# A minibinder against a tryptophan loop of a mycobacterial Fic protein

A tryptophan, set between a valine and an asparagine in a loop, was the most distinctive residue of this site. The target was a Fic family protein from the Mycobacterium avium complex, possibly a single domain of it, and the binder had 65 residues. All structures and outcomes here are model predictions, untested by experiment.

Target sequence: MPLALDGSLPLNELLSDYFVRDLHARLFGPVWNWAGRWRRLEFNIGVAPEQIAVELRNALDTIAYRWERTEDWTPRQLGIVVHAETVRIHPFVDGNGRTTRFLADLVFAAAQNPTQLQYDWDLDKTR

Starting binder sequence: MLKENEYLYELETDTGKTFIFISDIDPEEYEFIDAVFKFLKEELGMTPIEAAKKYGKFSEVRKIQ

Backbone model:
Amino acid sequence: MPLALDGSLPLNELLSDYFVRDLHARLFGPVWNWAGRWRRLEFNIGVAPEQIAVELRNALDTIAYRWERTEDWTPRQLGIVVHAETVRIHPFVDGNGRTTRFLADLVFAAAQNPTQLQYDWDLDKTR
Amino acid sequence: MLKENEYLYELETDTGKTFIFISDIDPEEYEFIDAVFKFLKEELGMTPIEAAKKYGKFSEVRKIQ
Repeated sequence: MPLALDGSLPLNELLSDYFVRDLHARLFGPVWNWAGRWRRLEFNIGVAPEQIAVELRNALDTIAYRWERTEDWTPRQLGIVVHAETVRIHPFVDGNGRTTRFLADLVFAAAQNPTQLQYDWDLDKTR
Repeated sequence: MLKENEYLYELETDTGKTFIFISDIDPEEYEFIDAVFKFLKEELGMTPIEAAKKYGKFSEVRKIQ
């Protein structure tokens, strides 16, 4: 899946713990041997290592729900909220800054794409 | 000797190569990987991918001083 900032990536994929790890692996995998692996060491910042996956899933699912069910956020603010939560969790041993900023940019671009709303309605066949 | 805005870094690769280099990248404002990428570009004239192919993937970076 190509990483384009044209808004074509689906929000439901971008707002997943799997995508956060896949993004890190893509960005750093050619160069860094720790790419795509959750942090195993306790740091002064971030959540406990054993809670990274659960914390990411809960945060991103909550963000996705609020985005779809309320008008609380603009596309820019959605990106900022995603960035803030992933920074708080601090999922990786390194490369968190580049990963969280790029994720926020992908989210911002996707949230501005009007076809994202059409994809959501297409998945709800009961309507 | 290190100037006031200089920091000493160590980079290890998975093939056992070690680089020790000076950078003006402040580890309190930036990530250690930023210092590595700047070093590769400015001192070695390499992209990160070129350096990883030549020396092995990077395993650890730390500030020494």

That tryptophan, target Trp32, touched the binder's Leu11, Ile33, Val36, Phe37, Phe58 and Val61. Binder Pro48, Ala52 and Lys57 lay against target Val31, while binder Glu31 and Asp34 faced the target's Asp94 to Arg98 segment. Each trial made replacements in the template, meaning the best design so far.

## Trial 1: Phe32Tyr and Ala52Val

In the Phe32Tyr, Ala52Val variant, predicted recognition of the target was poorer. Binder Phe32 had grazed target Asp94, and Ala52, in the second helix, had rested on target Val31. A branched valine may have crowded that contact, but the variant could not be placed reliably.

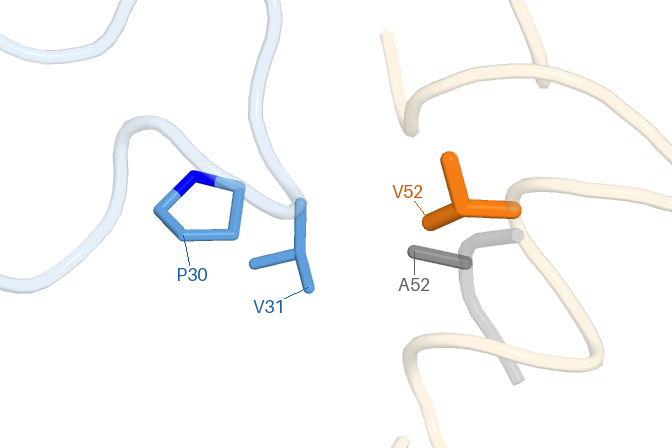
Ala52Val near target Pro30 and Val31, with the old side chain gray, the new one orange and target residues blue. In every panel, a dashed line is a polar contact in that particular model; the text counts only contacts that most of the models share.

## Trial 2: Glu31Lys, Phe58Tyr and Ser59Glu

Per the model, Glu31Lys with Phe58Tyr and Ser59Glu probably lowered affinity sharply. Binder Glu31 had hydrogen-bonded to the backbone of target Asn96 and Gly97, and Phe58 had covered target Val31 and Trp32. No dependable complex emerged. Lysine removed a like charge near target Asp94, but cannot accept hydrogen bonds from backbone amides.

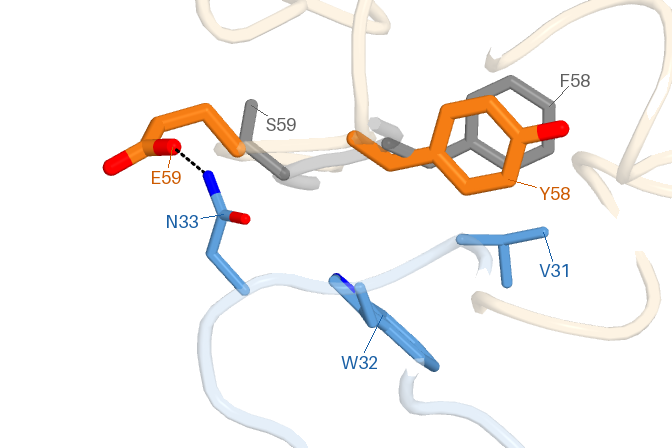
Phe58Tyr and Ser59Glu beside target Val31, Trp32 and Asn33.

## Trial 3: Ile33Val and Phe37Asp

Predicted binding after Ile33Val and Phe37Asp, both in the first helix, was much stronger. Valine kept isoleucine's contacts with target Phe28, Trp32, Trp34 and Asp94, lost the one with Arg98, and added a backbone hydrogen bond to Asp94. Aspartate traded phenylalanine's packing against target Trp32 and Arg98 for a salt bridge to Arg98. A closer fit and better charge pairing may both have helped. This variant became the template.

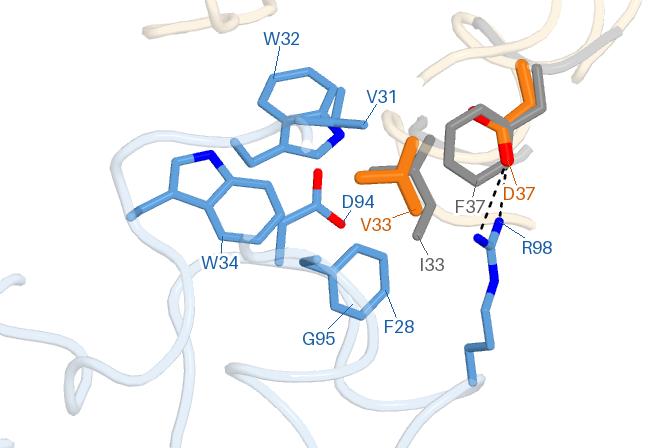
Ile33Val and Phe37Asp among target Phe28, Trp32, Trp34, Asp94 and Arg98.

## Trial 4: Val36Asn, Asp37Ser and Phe58Tyr

With the template as the baseline, Val36Asn, Asp37Ser and Phe58Tyr greatly lowered predicted affinity. The binding mode was uncertain. Serine removed the charge paired with target Arg98, while the other replacements put polar groups where hydrocarbon had covered target Trp32.

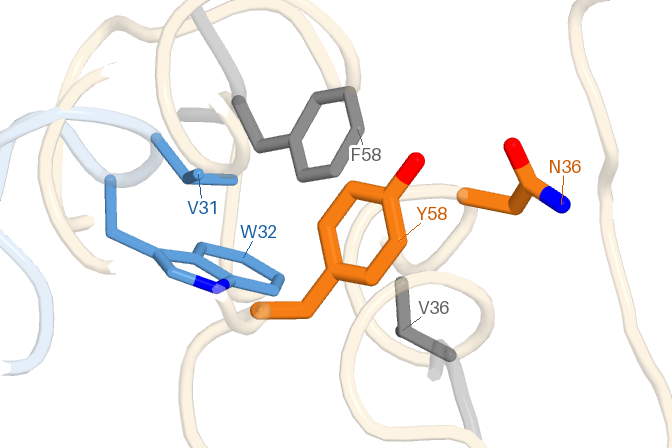
Phe58Tyr and Val36Asn laid onto the template's pose, near target Val31 and Trp32.

## Trial 5: Phe32Glu and Asp37Ser

Introducing Phe32Glu and Asp37Ser brought a steep decline in modelled binding. Although no trustworthy pose resulted, charge offered a plausible reason: glutamate added an acid near target Asp94, and serine withdrew one from target Arg98.

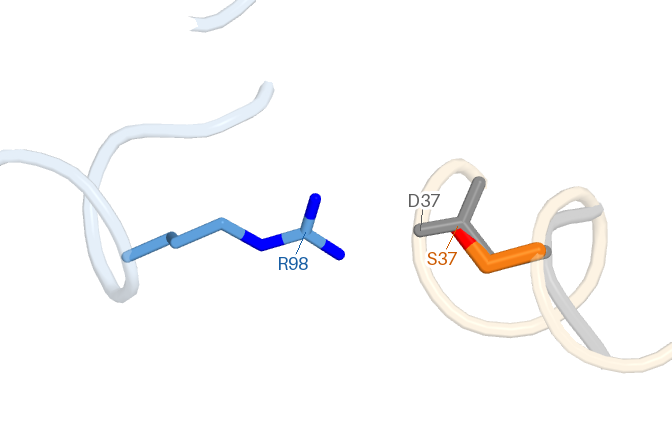
Asp37Ser laid onto the template's pose, near target Arg98.

## Trial 6: Pro48Val and Ile49Leu

In the Pro48Val, Ile49Leu variant, computed recognition was far poorer. Valine still met target Val31, and leucine, like isoleucine, only brushed target Pro30 and Val31. The contacts did not explain the loss, though proline may have helped set the start of the second helix.

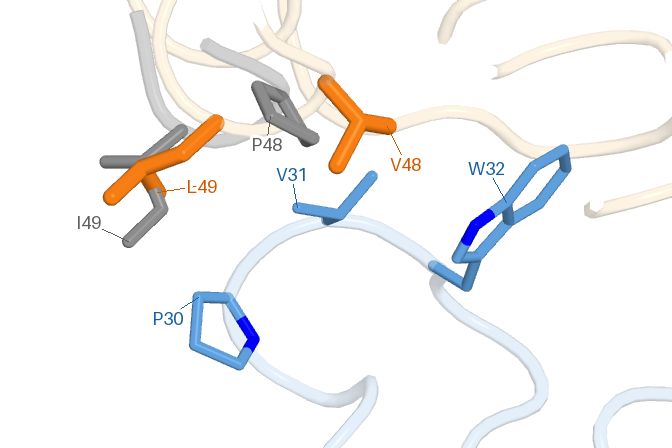
Pro48Val and Ile49Leu beside target Pro30, Val31 and Trp32.

## Trial 7: Ile49Phe, Ala52Tyr and Ser59Asn

Per the model, Ile49Phe, Ala52Tyr and Ser59Asn probably cut affinity substantially. Tyrosine kept alanine's contact with target Val31, phenylalanine only skimmed it, and asparagine gained a hydrogen bond to target Asn33. The rings thus added bulk without finding new partners, perhaps straining the fit.

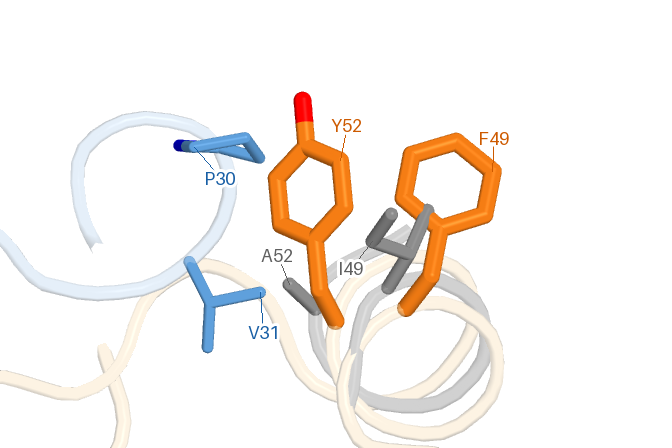
Ala52Tyr and Ile49Phe near target Pro30 and Val31.

## Trial 8: Leu11Met, Glu31Leu and Ser59Leu

Binding after Leu11Met, Glu31Leu and Ser59Leu was predicted to be weaker. Methionine lost leucine's contact with target Trp32, and Leu31 gave up glutamate's hydrogen bonds to the target backbone from Gly95 to Gly97. New packing, of binder Leu59 against target Asn33 and binder Tyr30 against target Phe43 and Ile45, apparently did not compensate.

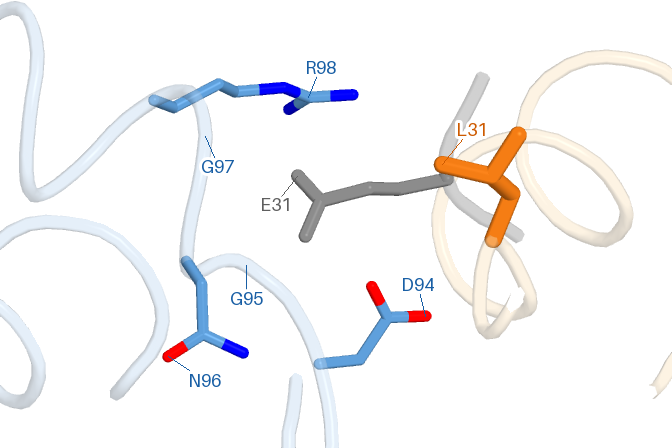
Glu31Leu beside the target segment from Asp94 to Arg98.

## Trial 9: Asp14Leu, Glu31Asp and Ala52Met

Relative to the template, Asp14Leu, Glu31Asp and Ala52Met lowered computed affinity steeply. The variant's placement was unreliable. Leucine could not reproduce the hydrogen bond from binder Asp14 to target Asn33, methionine added bulk by target Val31, and aspartate shortened the acid at binder position 31. Their effects could not be separated.

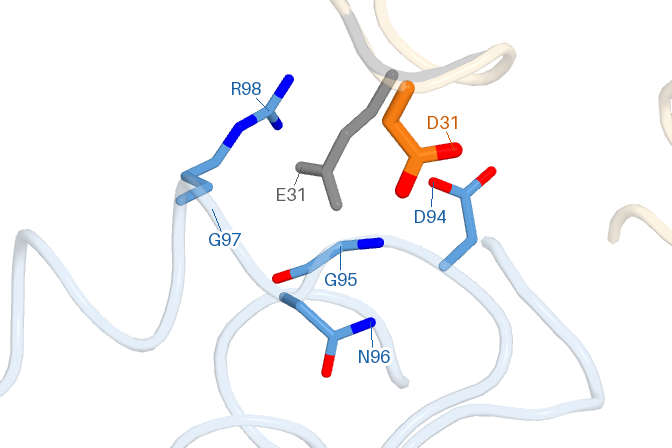
Glu31Asp laid onto the template's pose, by target Asp94 to Arg98.

## Trial 10: Leu11Ala and Val33Tyr

Introducing Leu11Ala and Val33Tyr produced a large decline in predicted binding. The model found no convincing arrangement. Alanine probably left target Trp32 less covered, and tyrosine may have been too large for valine's place among target Phe28, Trp32 and Trp34.

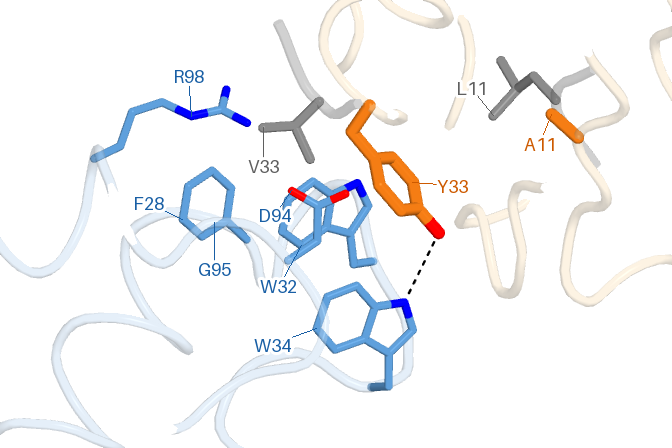
Val33Tyr and Leu11Ala with target Phe28, Trp32, Trp34 and Asp94.

## Trial 11: Val36Arg and Ser59His

In the Val36Arg, Ser59His variant, modelled recognition was much poorer. Arginine exchanged valine's contact with target Trp32 for a salt bridge to target Asp94, and histidine hydrogen-bonded to target Asn33. The binder shifted toward target Asn44 and Ile45, and its Leu11 also left Trp32. The new polar bonds seemingly could not repay uncovering the tryptophan.

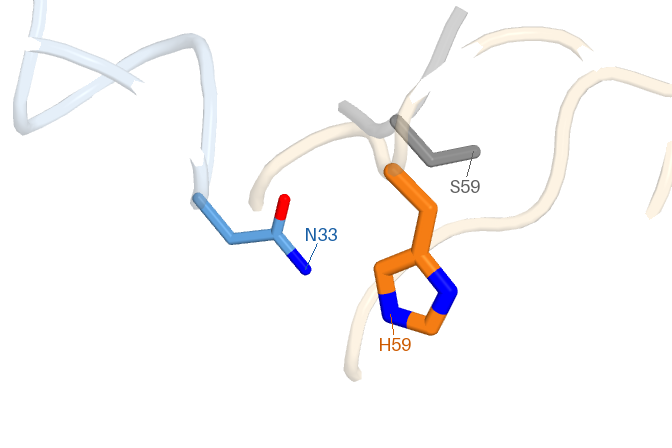
Ser59His beside target Asn33.

## Trial 12: Pro48Arg, Ala52Glu and Phe58Leu

Per the model, Pro48Arg, Ala52Glu and Phe58Leu probably caused a large drop in affinity. All the original side chains had touched target Val31. The new geometry was unresolved, but long, charged residues would be poor partners for that nonpolar surface.

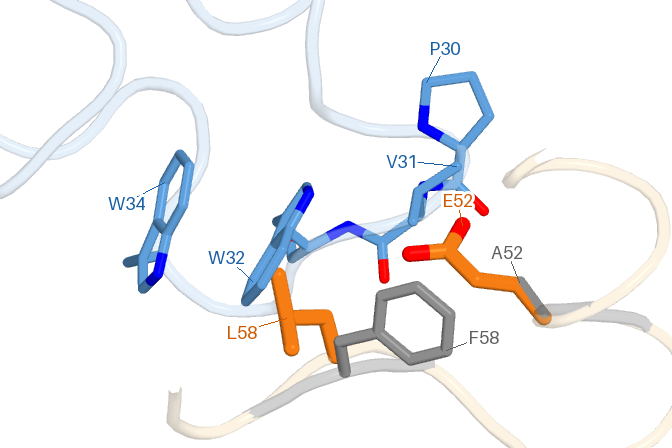
Phe58Leu and Ala52Glu laid onto the template's pose, near target Pro30, Val31, Trp32 and Trp34.

## Trial 13: Tyr30Phe, Val33Ile and Asp37Phe

Predicted binding after Tyr30Phe, Val33Ile and Asp37Phe was far weaker. Binder position 30 had no steady contact with either side chain. The other replacements restored the starting residues, removing the backbone hydrogen bond from position 33 to target Asp94 and the salt bridge from position 37 to target Arg98. This supported the Val33 and Asp37 pair without showing which mattered more.

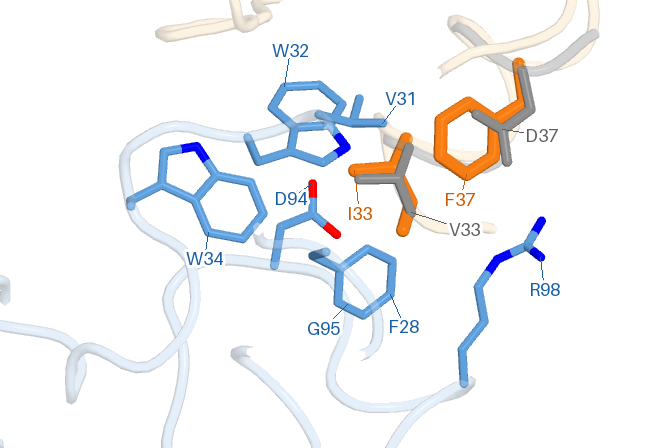
Val33Ile and Asp37Phe among target Phe28, Trp32, Trp34, Asp94 and Arg98.

## Trial 14: Glu31Asp, Lys57Leu and Phe58Leu

With the template as the baseline, Glu31Asp, Lys57Leu and Phe58Leu left predicted affinity about level. Aspartate lost glutamate's hydrogen bonds to the target backbone, and Leu57 lost lysine's bond to target Gly29 while reaching target Asn33. Leu58 preserved phenylalanine's packing and its backbone pairing with target Val31 and Asn33. New backbone bonds from binder Phe32 and Ser59, to target Asp94 and Trp34 respectively, may have offset the losses. The template stayed unchanged.

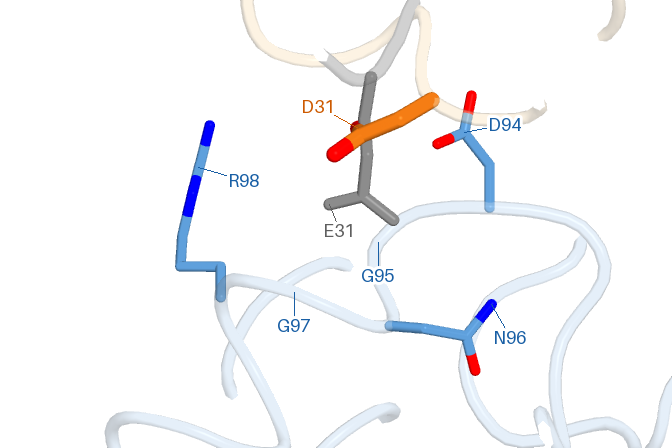
Glu31Asp next to target Asp94, Gly95, Asn96, Gly97 and Arg98.

## Trial 15: Phe32Ala and Asp34Glu

Introducing Phe32Ala and Asp34Glu gave no real shift in computed binding. Glutamate maintained aspartate's salt bridge to target Arg98, and alanine made a backbone hydrogen bond to target Asp94, which phenylalanine had only grazed. The ring appeared dispensable, but neither replacement was carried forward.

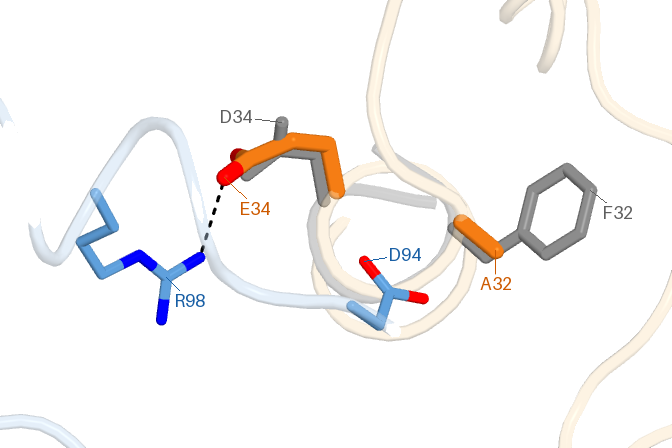
Asp34Glu and Phe32Ala near target Asp94 and Arg98.

## Trial 16: Pro48Asp, Phe58Tyr and Glu60Tyr

In the Pro48Asp, Phe58Tyr, Glu60Tyr variant, predicted recognition was much poorer. Aspartate put a charge against target Val31, Tyr58 kept phenylalanine's contacts and reached target Trp34, and Tyr60 remained peripheral. Binder Leu11 and Val36 lost target Trp32, and binder Val33 lost target Phe28, suggesting that the hydrophobic center had loosened.

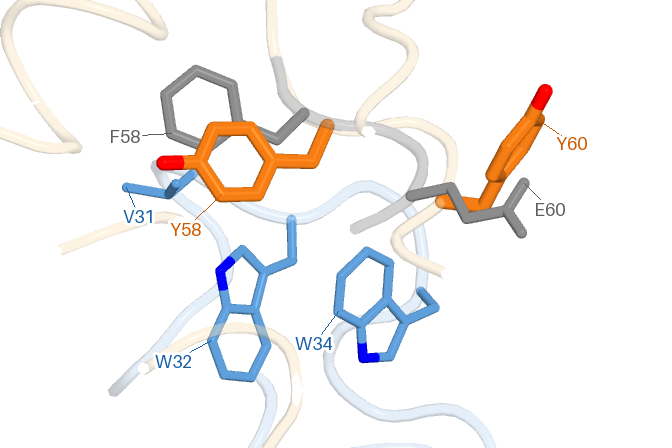
Phe58Tyr and Glu60Tyr beside target Val31, Trp32 and Trp34.

## Trial 17: Asp14Ser, Asp37Glu and Phe58Gln

Per the model, Asp14Ser, Asp37Glu and Phe58Gln probably reduced affinity greatly. Serine lost the hydrogen bond to target Asn33, while glutamate kept the salt bridge to target Arg98. Glutamine retained the backbone pairing and hydrogen-bonded to target Trp32, but gave up packing against target Val31. Binder Leu11 and Val33 also shed aromatic partners, so weaker nonpolar packing was a plausible cause.

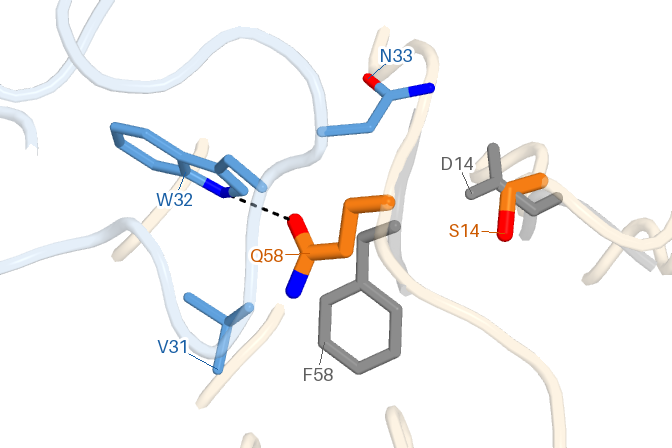
Phe58Gln and Asp14Ser with target Val31, Trp32 and Asn33.

## Trial 18: Glu31Leu and Phe58Tyr

Modelled binding after Glu31Leu and Phe58Tyr was much weaker. No pose could be trusted. Leucine removed the carboxylate that had bonded to the target backbone, and tyrosine added a hydroxyl near target Val31 and Trp32. Every Tyr58 variant had fared poorly, though none carried that replacement alone.

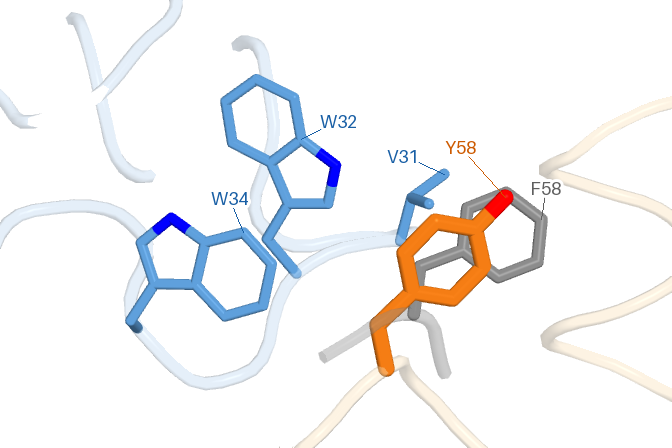
Phe58Tyr near target Val31, Trp32 and Trp34.

## Trial 19: Glu28Asp, Glu31Asp and Phe32Leu

Against the template, Glu28Asp, Glu31Asp and Phe32Leu raised predicted affinity. Binder position 28 had no steady contact before or after. Asp31 hydrogen-bonded to the backbone of target Asn96, Gly97 and Arg98, where glutamate had engaged Gly95 to Gly97. Leu32 settled against target Asp94 and bonded to it through the backbone. Since Asp31 had brought no gain in trials 9 and 14, its fit may have depended on its neighbors. This variant became the template.

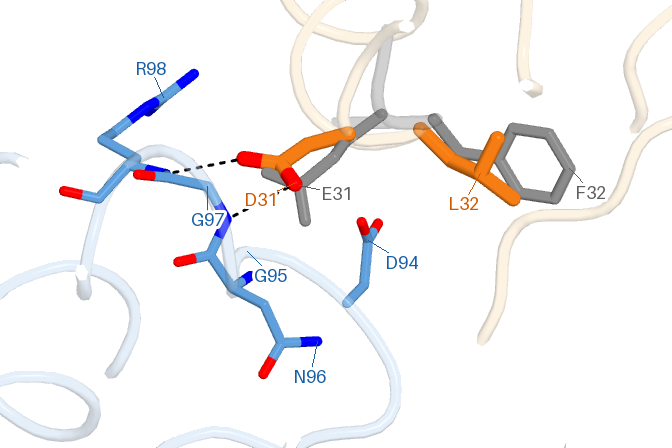
Glu31Asp and Phe32Leu along target Asp94 to Arg98.

## The final design

The best design overall came from trial 19 and carried Glu28Asp, Glu31Asp, Phe32Leu, Ile33Val and Phe37Asp. It was predicted to bind far better than the starting design, with a confidently modelled interface.

Final binder sequence: MLKENEYLYELETDTGKTFIFISDIDPDEYDLVDAVDKFLKEELGMTPIEAAKKYGKFSEVRKIQ

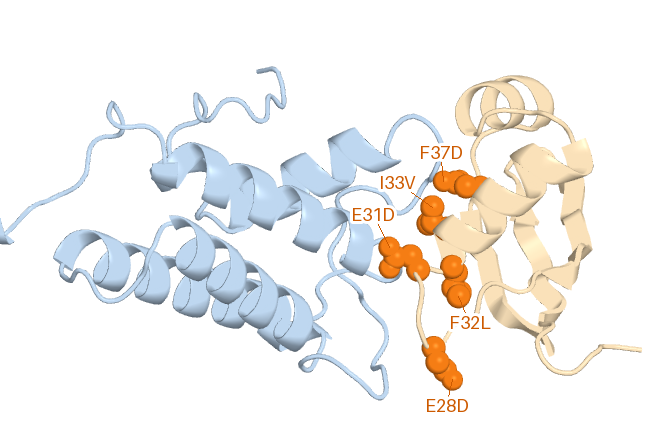
The whole final complex, with the target pale blue, the binder pale orange and side chains that differ from the start as orange spheres.

## What the target wanted from a binder

The predictions favored a nonpolar shell around target Trp32, built from binder Leu11, Val33, Val36, Phe58 and Val61, with compact Pro48 and Ala52 against target Val31. Position 58 paired with the target backbone and suited phenylalanine, or leucine in one combination. At the edge, binder Asp14 and Lys57 hydrogen-bonded to target Asn33 and Gly29, respectively.

On the polar side, they favored acids at binder positions 34 and 37 for target Arg98, and a carboxylate at 31 for the target backbone around Gly97, despite the like charge of target Asp94. The best version combined Asp31 with Leu32.

They disfavored variants with bulk at binder positions 33 or 52, polar or charged groups at 36, 48 or 58, or no acid at 31 or 37, as well as extra edge contacts gained while uncovering target Trp32. Because replacements always came in groups, these preferences were inferences from combinations.